Changing a nanobody against the bacterial protein Lepil_0373

The target is Lepil_0373, a small bacterial protein of the UPF0235 family. The site in question centres on its N-terminal strand, with neighbouring strands, loops and the end of a helix close by.

Target sequence: MRRYSVHVKPKSSKQGVHVLEDGTLEVRVHSPPEDGKANAELIETLARHLGVKRRHVSIVSGETARHKIIEVSDV

Starting nanobody: EVKLVESGGGLVQPGGSLRLSCAASGSISRYSAMGWYRQTPGKQRDLVADIFLNGIIDYGDSVKGRFTISRDNTKNTVYLQMNSLKPEDTAVYYCYGRIELLRDYWGQGTQVTVSS

Structure prediction before any mutation:
């Protein structure tokens, strides 16, 4: 089980994951921040990047903020 | 080469305190996250505390308010101050460090036993 510090950039023209100098994962998503759309795309984008299934990725802190703590389970 | 060395474990009475230390090889700024997990026999490792390079701290629910994680960049050391210890805190405590996204490194573990 791993936790990550994540900074989400919604409404981006490119979807992707970048590791910043301070170890934060900058995650760009296409979706707007409203109605949990950016959160859903964030989970999908991280799951794909890390090679895990979506159900193994969850937001454990900061669900309504752009800075989040994300948990990835091993199973 | 990565080395993580824990110290400070031992036997303590309920309600007591212990301070764990984890000395890291090289600068601790190379780790995107450092922290502590604990494990009892036959169970999965549980998060105790994480400290991220950006200074954000995350605690496991069962230790929040009793344990404090900190770091000292000049000594390249991460600390876990454990207060108000309970028998259920008995476990092997592992220091961990992550480089980039997926390169996890673990210490050998230190036993903490809380018993009267």
């Amino acid at each position: 089980m791993r936790r990550y510090s994540v900074h989400v950039k919604p409404k981006s023209s490119k979807q992707g994951v970048h590791v910043l100098e301070d170890g934060t994962l900058e995650v760009r998503v296409h979706s707007p921040p409203e109605d949990g759309k950016a959160n859903a795309e964030l989970i999908e984008t991280l799951a794909r990047h890390l090679g895990v299934k979506r159900r193994h990725v969850s937001i454990v802190s900061g669900e309504t903020a752009r800075h989040k703590i994300i948990e990835v389970s091993d199973v | 080469e990565v080395k993580l060395v824990e110290s400070g474990g031992g036997l303590v009475q309920p309600g007591g305190s212990l301070r764990l230390s984890c000395a890291a090889s090289g600068s601790i700024s190379r780790y995107s996250a450092m922290g502590w997990y604990r494990q009892t026999p036959g169970k999965q490792r549980d998060l105790v505390a994480d400290i991220f390079l950006n200074g954000i701290i995350d605690y496991g629910d069962s230790v929040k308010g009793r344990f404090t994680i900190s770091r000292d960049n000049t000594k390249n050391t991460v600390y876990l101050q454990m207060n108000s210890l309970k028998p259920e805190d008995t476990a092997v405590y592992y220091c961990y460090g992550r480089i980039e996204l997926l390169r996890d490194y673990w210490g050998q573990g230190t036993q903490v036993t809380v018993s009267s």

Structures and outcomes alike are computed, not measured, with effects on binding predicted from computational models of the interface. Residues are numbered sequentially along each chain, not by an antibody scheme. Each variant is made from the best design so far, the incumbent, and its changes carry forward only if it outranks that design. The first incumbent is the starting nanobody, which has no reliable placement on the target.

1. What does A33Q/I56R do for the starting design? It ranks worse. The changes put a polar side chain in CDR1 and a long, positive one in CDR2, two of the binder's three recognition loops. Neither design has a trustworthy pose, so contacts cannot explain the difference.

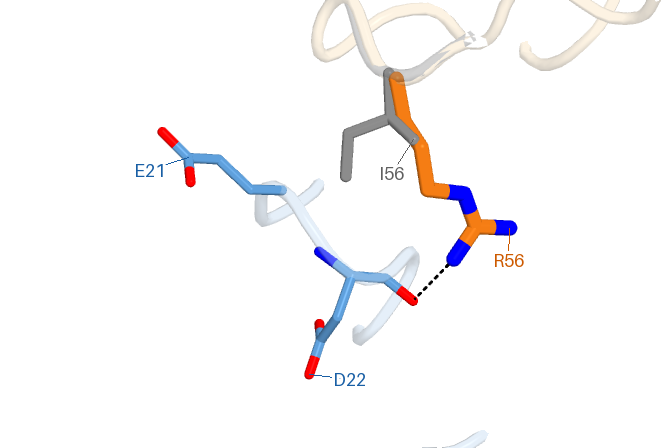
I56R near target E21 and D22, with the old binder laid onto the new pose, the old side chain in gray, the new in orange and target residues in blue. Dashes in these pictures mark polar contacts in a single prediction; the text goes by what most predictions agree on, which may be fewer bonds.

2. How does L53G/L102Y fare? It ranks better and becomes the incumbent, now with a well-defined pose. In CDR3, Y102 makes a backbone hydrogen bond to target R2, and both rests against target L50 and hydrogen-bonds to its backbone. In CDR2, G53 only grazes target D22. Tyrosine plausibly suits this helix end by combining a broad ring with a polar tip, while glycine may relieve crowding, but the two contributions cannot be separated here.

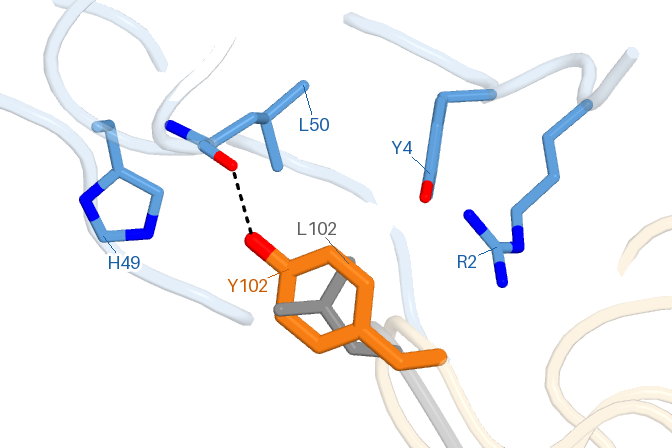
L102Y beside target R2, Y4, H49 and L50.

3. What happens with G53I/Y96A? Computed binding goes down sharply, and the pose becomes uncertain. In the incumbent, G53 brushes target D22 and Y96, just before CDR3, brushes target R2. Such faint contacts explain little, though a branched isoleucine could strain CDR2 and losing the tyrosine ring could weaken support for CDR3.

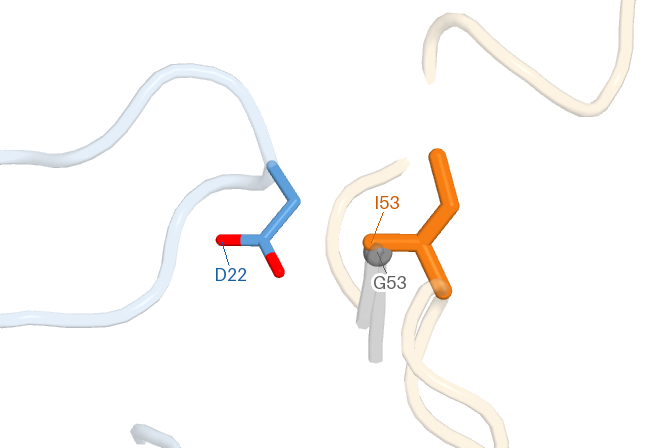
G53I with target D22.

4. Where does N54S/R98E land? It is far inferior by the score, with no dependable pose. The incumbent's N54, in CDR2, hydrogen-bonds to target S5 and T24, while its R98, in CDR3, bonds to the backbone of target R3 and lies against target Y4. Serine may be too short to bridge both partners, and glutamate cannot donate hydrogen bonds as arginine does. Either could account for the drop.

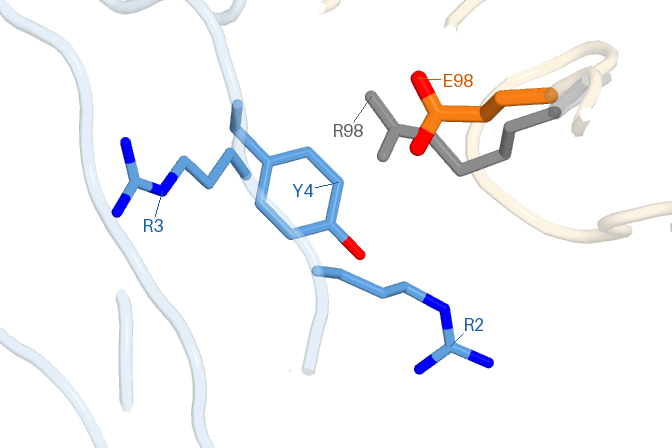
R98E near target R2, R3 and Y4, with the variant laid onto the earlier design's pose.

5. What about G53N alone? It ranks worse, and the binder is no longer placed with confidence. Glycine hardly meets target D22, so its value probably lies in taking up little room or in allowing a backbone shape that other residues adopt less easily.

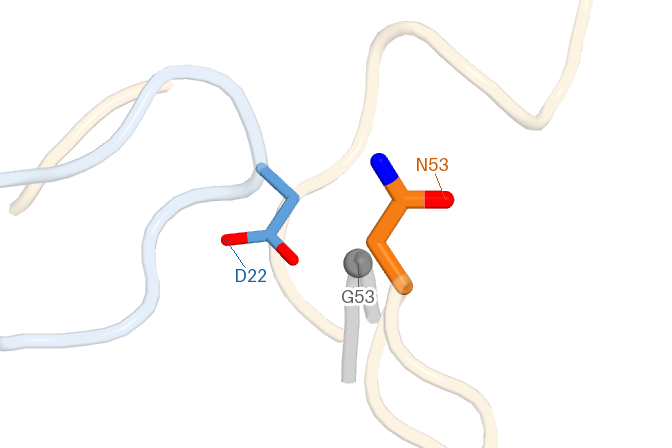
G53N next to target D22.

6. How does Y96L/L101I compare? It is inferior by the score and lacks a settled pose. Binder Y96 only skims target R2, but L101 in CDR3 makes a backbone hydrogen bond to target Y4 and nestles among target Y4, V19 and L25. Isoleucine branches closer to the backbone and may fit this hydrophobic patch less well, although the change at 96 could also contribute.

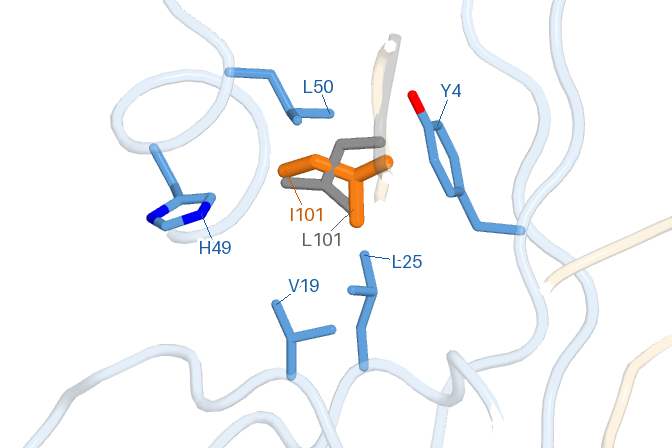
L101I among target Y4, V19, L25, H49 and L50.

7. What comes of N54H/R98N? Computed binding falls a long way, leaving no reliable pose. Histidine can form hydrogen bonds, but its ring may not match asparagine's geometry between target S5 and T24. At binder position 98, asparagine probably lacks the reach that lets arginine meet both target Y4 and the R3 backbone.

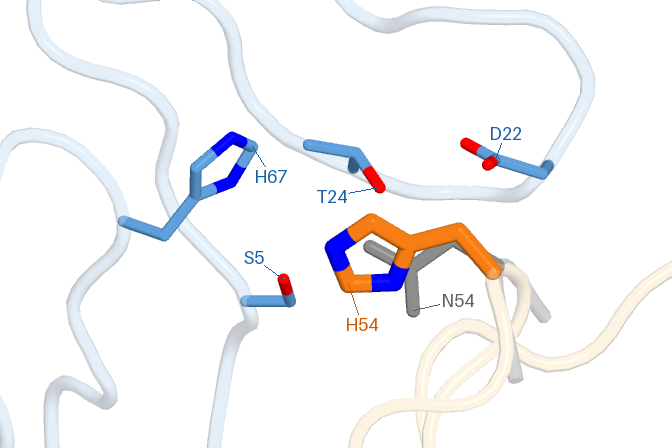
N54H with target S5, D22, T24 and H67.

8. How do the smaller side chains of N54G/R98S perform? The variant ranks far worse, and its placement is doubtful. Glycine has no side chain to offer target S5 and T24, and serine has little surface to lay against target Y4. Both positions change together again, so their shares of the loss remain unknown.

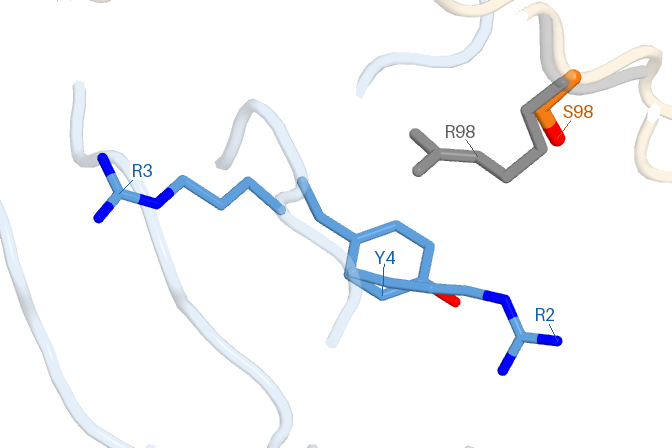
R98S near target R2, R3 and Y4, with the variant superimposed on the earlier pose.

9. What is the effect of S32Y/R98E? Computed binding drops steeply, and no clear pose emerges. S32 in CDR1 lightly touches target D22 and G23, where tyrosine may be too large. The charge reversal at binder position 98 could be enough by itself, since it removes the arginine that engages target R3 and Y4.

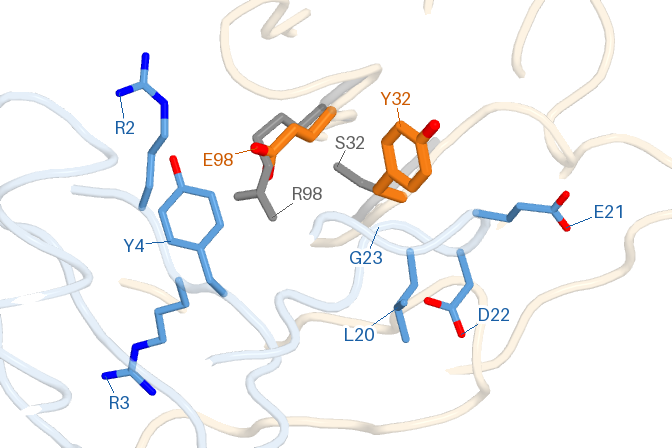
R98E and S32Y laid onto the earlier pose, with target R2, R3, Y4 and L20 through G23.

10. Where does S32Q/F52Y rank? Far below the incumbent, without a convincing pose. F52 in CDR2 lies across target R3, Y4, S5 and I69, a much broader contact than binder S32 makes with target D22 and G23. An added hydroxyl may be hard to accommodate there, though this pair cannot distinguish that effect from the longer side chain at 32.

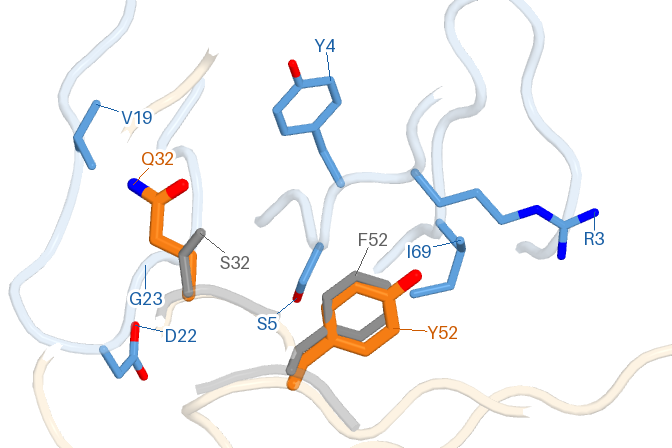
F52Y and S32Q with target R3, Y4, S5, V19, D22, G23 and I69.

11. How does D104Y do? It is much inferior by the score, and the pose loses definition. D104 in CDR3 sits against target R2 and forms a salt bridge with it. Tyrosine can stack on arginine but carries no negative charge, so the result suggests that charge pairing matters here.

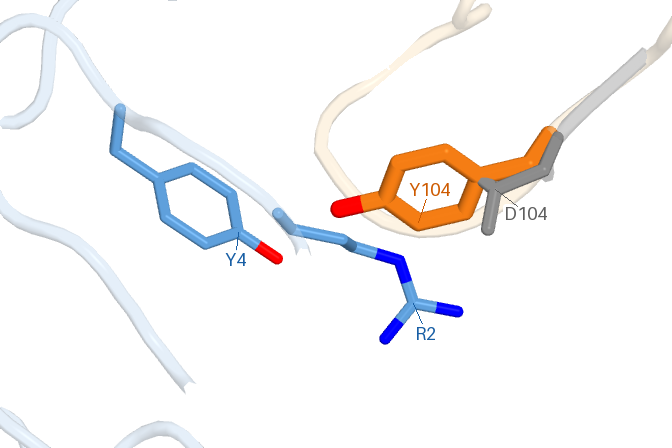
D104Y near target R2 and Y4, with the variant laid onto the earlier pose.

12. What does Y102I bring? Computed binding goes down, and the placement becomes unreliable. Y102 has hydrogen bonds to target R2 and L50 as well as packing against the latter. Isoleucine keeps a hydrophobic surface but has neither ring nor hydroxyl. The starting design, with leucine here, also lacks a clear pose, which fits the idea that hydrophobicity alone is not enough.

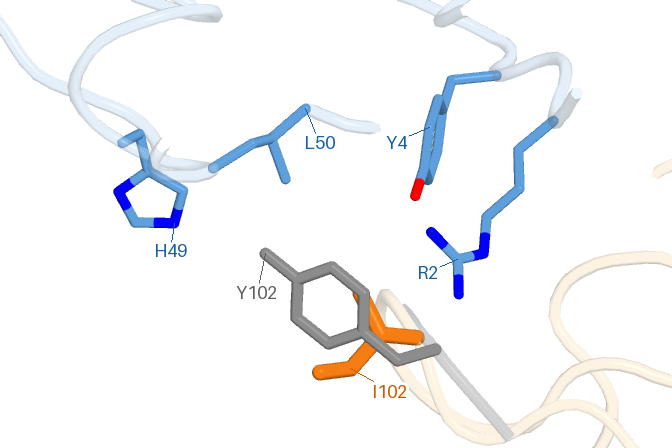
Y102I beside target R2, Y4, H49 and L50.

13. What follows from D50F/Y96P? The variant ranks much worse and cannot be placed securely. In the incumbent, D50 in CDR2 only grazes target R3, as Y96 does target R2, so lost contacts say little. The damage may be internal, since proline tends to disrupt strands and phenylalanine needs much more room than aspartate.

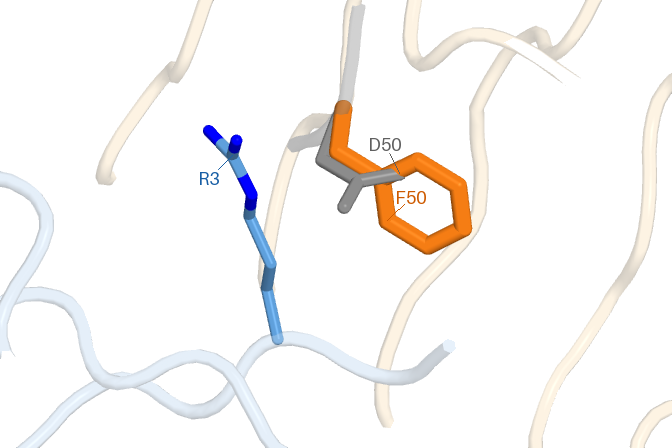
D50F near target R3, with the variant superimposed on the earlier pose.

14. How does the hydrophobic pair R98I/D104L fare? It is far inferior by the score, with no firm pose. Isoleucine's side chain cannot hydrogen-bond to the backbone of target R3, and leucine cannot form a salt bridge with target R2. This stretch of the target appears to need polar partners as well as packing.

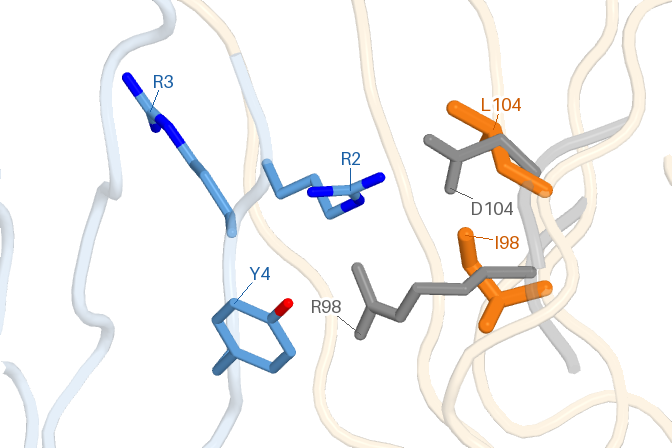
R98I and D104L laid onto the earlier pose, with target R2, R3 and Y4.

15. What does F52Y do on its own? Computed binding goes down sharply, and confidence in the pose goes with it. One hydroxyl is therefore enough for a large loss, without the S32Q of variant 10. Phenylalanine probably fits so closely against target R3, Y4, S5 and I69 that the extra group clashes or is buried without a partner.

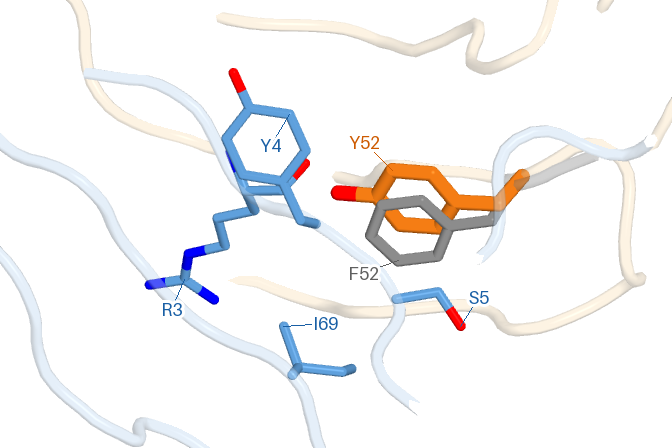
F52Y near target R3, Y4, S5 and I69, with the variant laid onto the earlier pose.

16. How does G53L/R98L turn out? It ranks far worse, and its pose is unresolved. The starting leucine returns to binder position 53, near target D22, while leucine at 98 gives up the polar group that can bond to the target R3 backbone. Every replacement of R98 so far accompanies a large loss, though always alongside a second change.

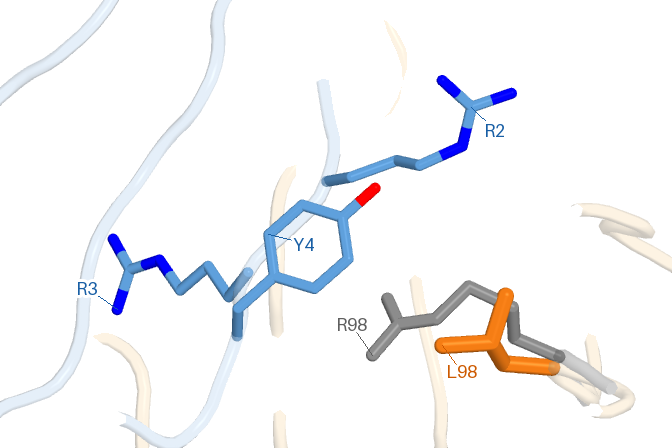
R98L near target R2, R3 and Y4, with the variant superimposed on the earlier pose.

17. What happens with E100G? Computed binding goes up greatly, and this variant becomes the incumbent. Neither glutamate nor glycine at this CDR3 position keeps a steady contact with the target, so contacts do not explain the gain. Glycine may help the loop bend to seat its neighbours, or the removal of a negative charge may be favourable.

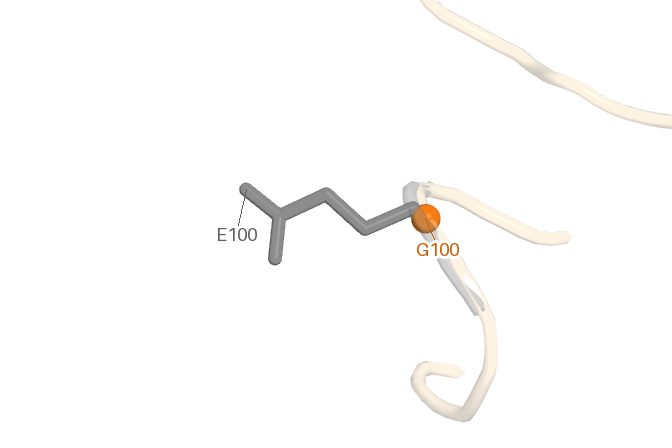
E100G, with no target residue close enough to be drawn.

18. How does L101I fare by itself? It is far inferior to the new incumbent by the score. Isoleucine keeps the backbone hydrogen bond to target Y4 and the packing against target Y4, V19 and L25, and binder S32 even gains contact with target G23. The contacts thus give no reason for the loss. Branching next to the backbone may subtly worsen the fit, which would also agree with variant 6.

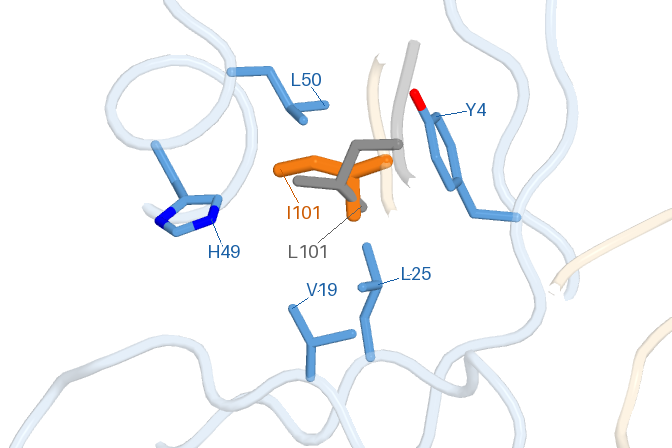
L101I with target Y4, V19, L25, H49 and L50.

19. Where does S32H/A33V land? It ranks better, and both CDR1 changes are kept. H32 rests against target G23, where serine only brushed D22 and G23, and V33 just reaches target R3, whereas alanine had no steady contact. Binder L101 also trades its contact with target V19 for one with L50. The larger side chains may fill spare room at the edge of the interface, but neither can take the credit alone.

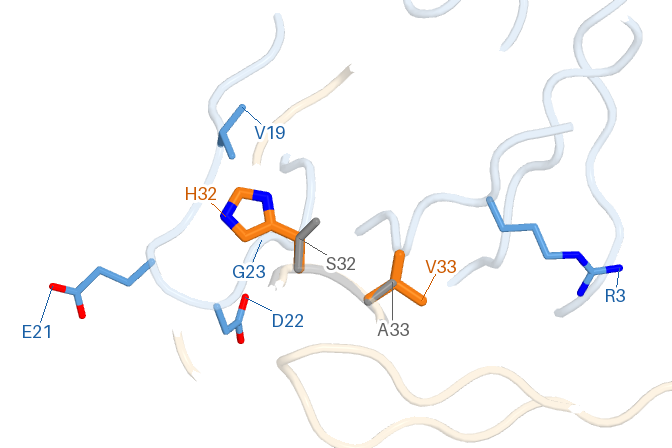
S32H and A33V with target R3, V19, E21, D22 and G23.

The best design overall is variant 19, carrying S32H/A33V/L53G/E100G/L102Y. It ranks far better than the start and has a confidently predicted interface.

Final sequence: EVKLVESGGGLVQPGGSLRLSCAASGSISRYHVMGWYRQTPGKQRDLVADIFGNGIIDYGDSVKGRFTISRDNTKNTVYLQMNSLKPEDTAVYYCYGRIGLYRDYWGQGTQVTVSS

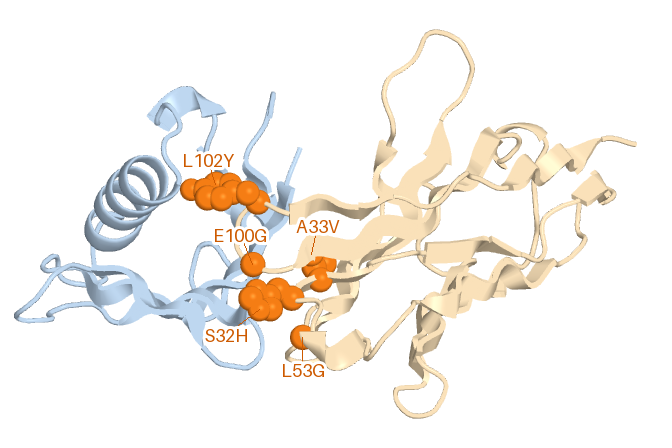
The whole final complex, with the target in pale blue, the binder in pale orange and side chains that differ from the start as orange spheres.

The predictions favour a binder that lays CDR3 along the target's N-terminal strand. That means arginine at 98 for target Y4 and the R3 backbone, leucine at 101 for the hydrophobic surface of target Y4 and L50, tyrosine at 102 to link target R2 and L50, and aspartate at 104 to pair with target R2. In CDR2, they favour phenylalanine at 52 against the same strand and target I69, and asparagine at 54 between target S5 and T24. Three untested binder residues complete the modelled interface: Y37 meets target M1, L47 meets target R3, and D58 forms a salt bridge with target R3 while touching I69.

Around that core, the predictions prefer glycine at binder positions 53 and 100, and histidine with valine at 32 and 33. They argue against adding bulk at 53, giving up the polar contacts of 54, 98 and 104, and treating similar residues as interchangeable: F52Y and L101I each look conservative, yet each sharply lowers computed binding.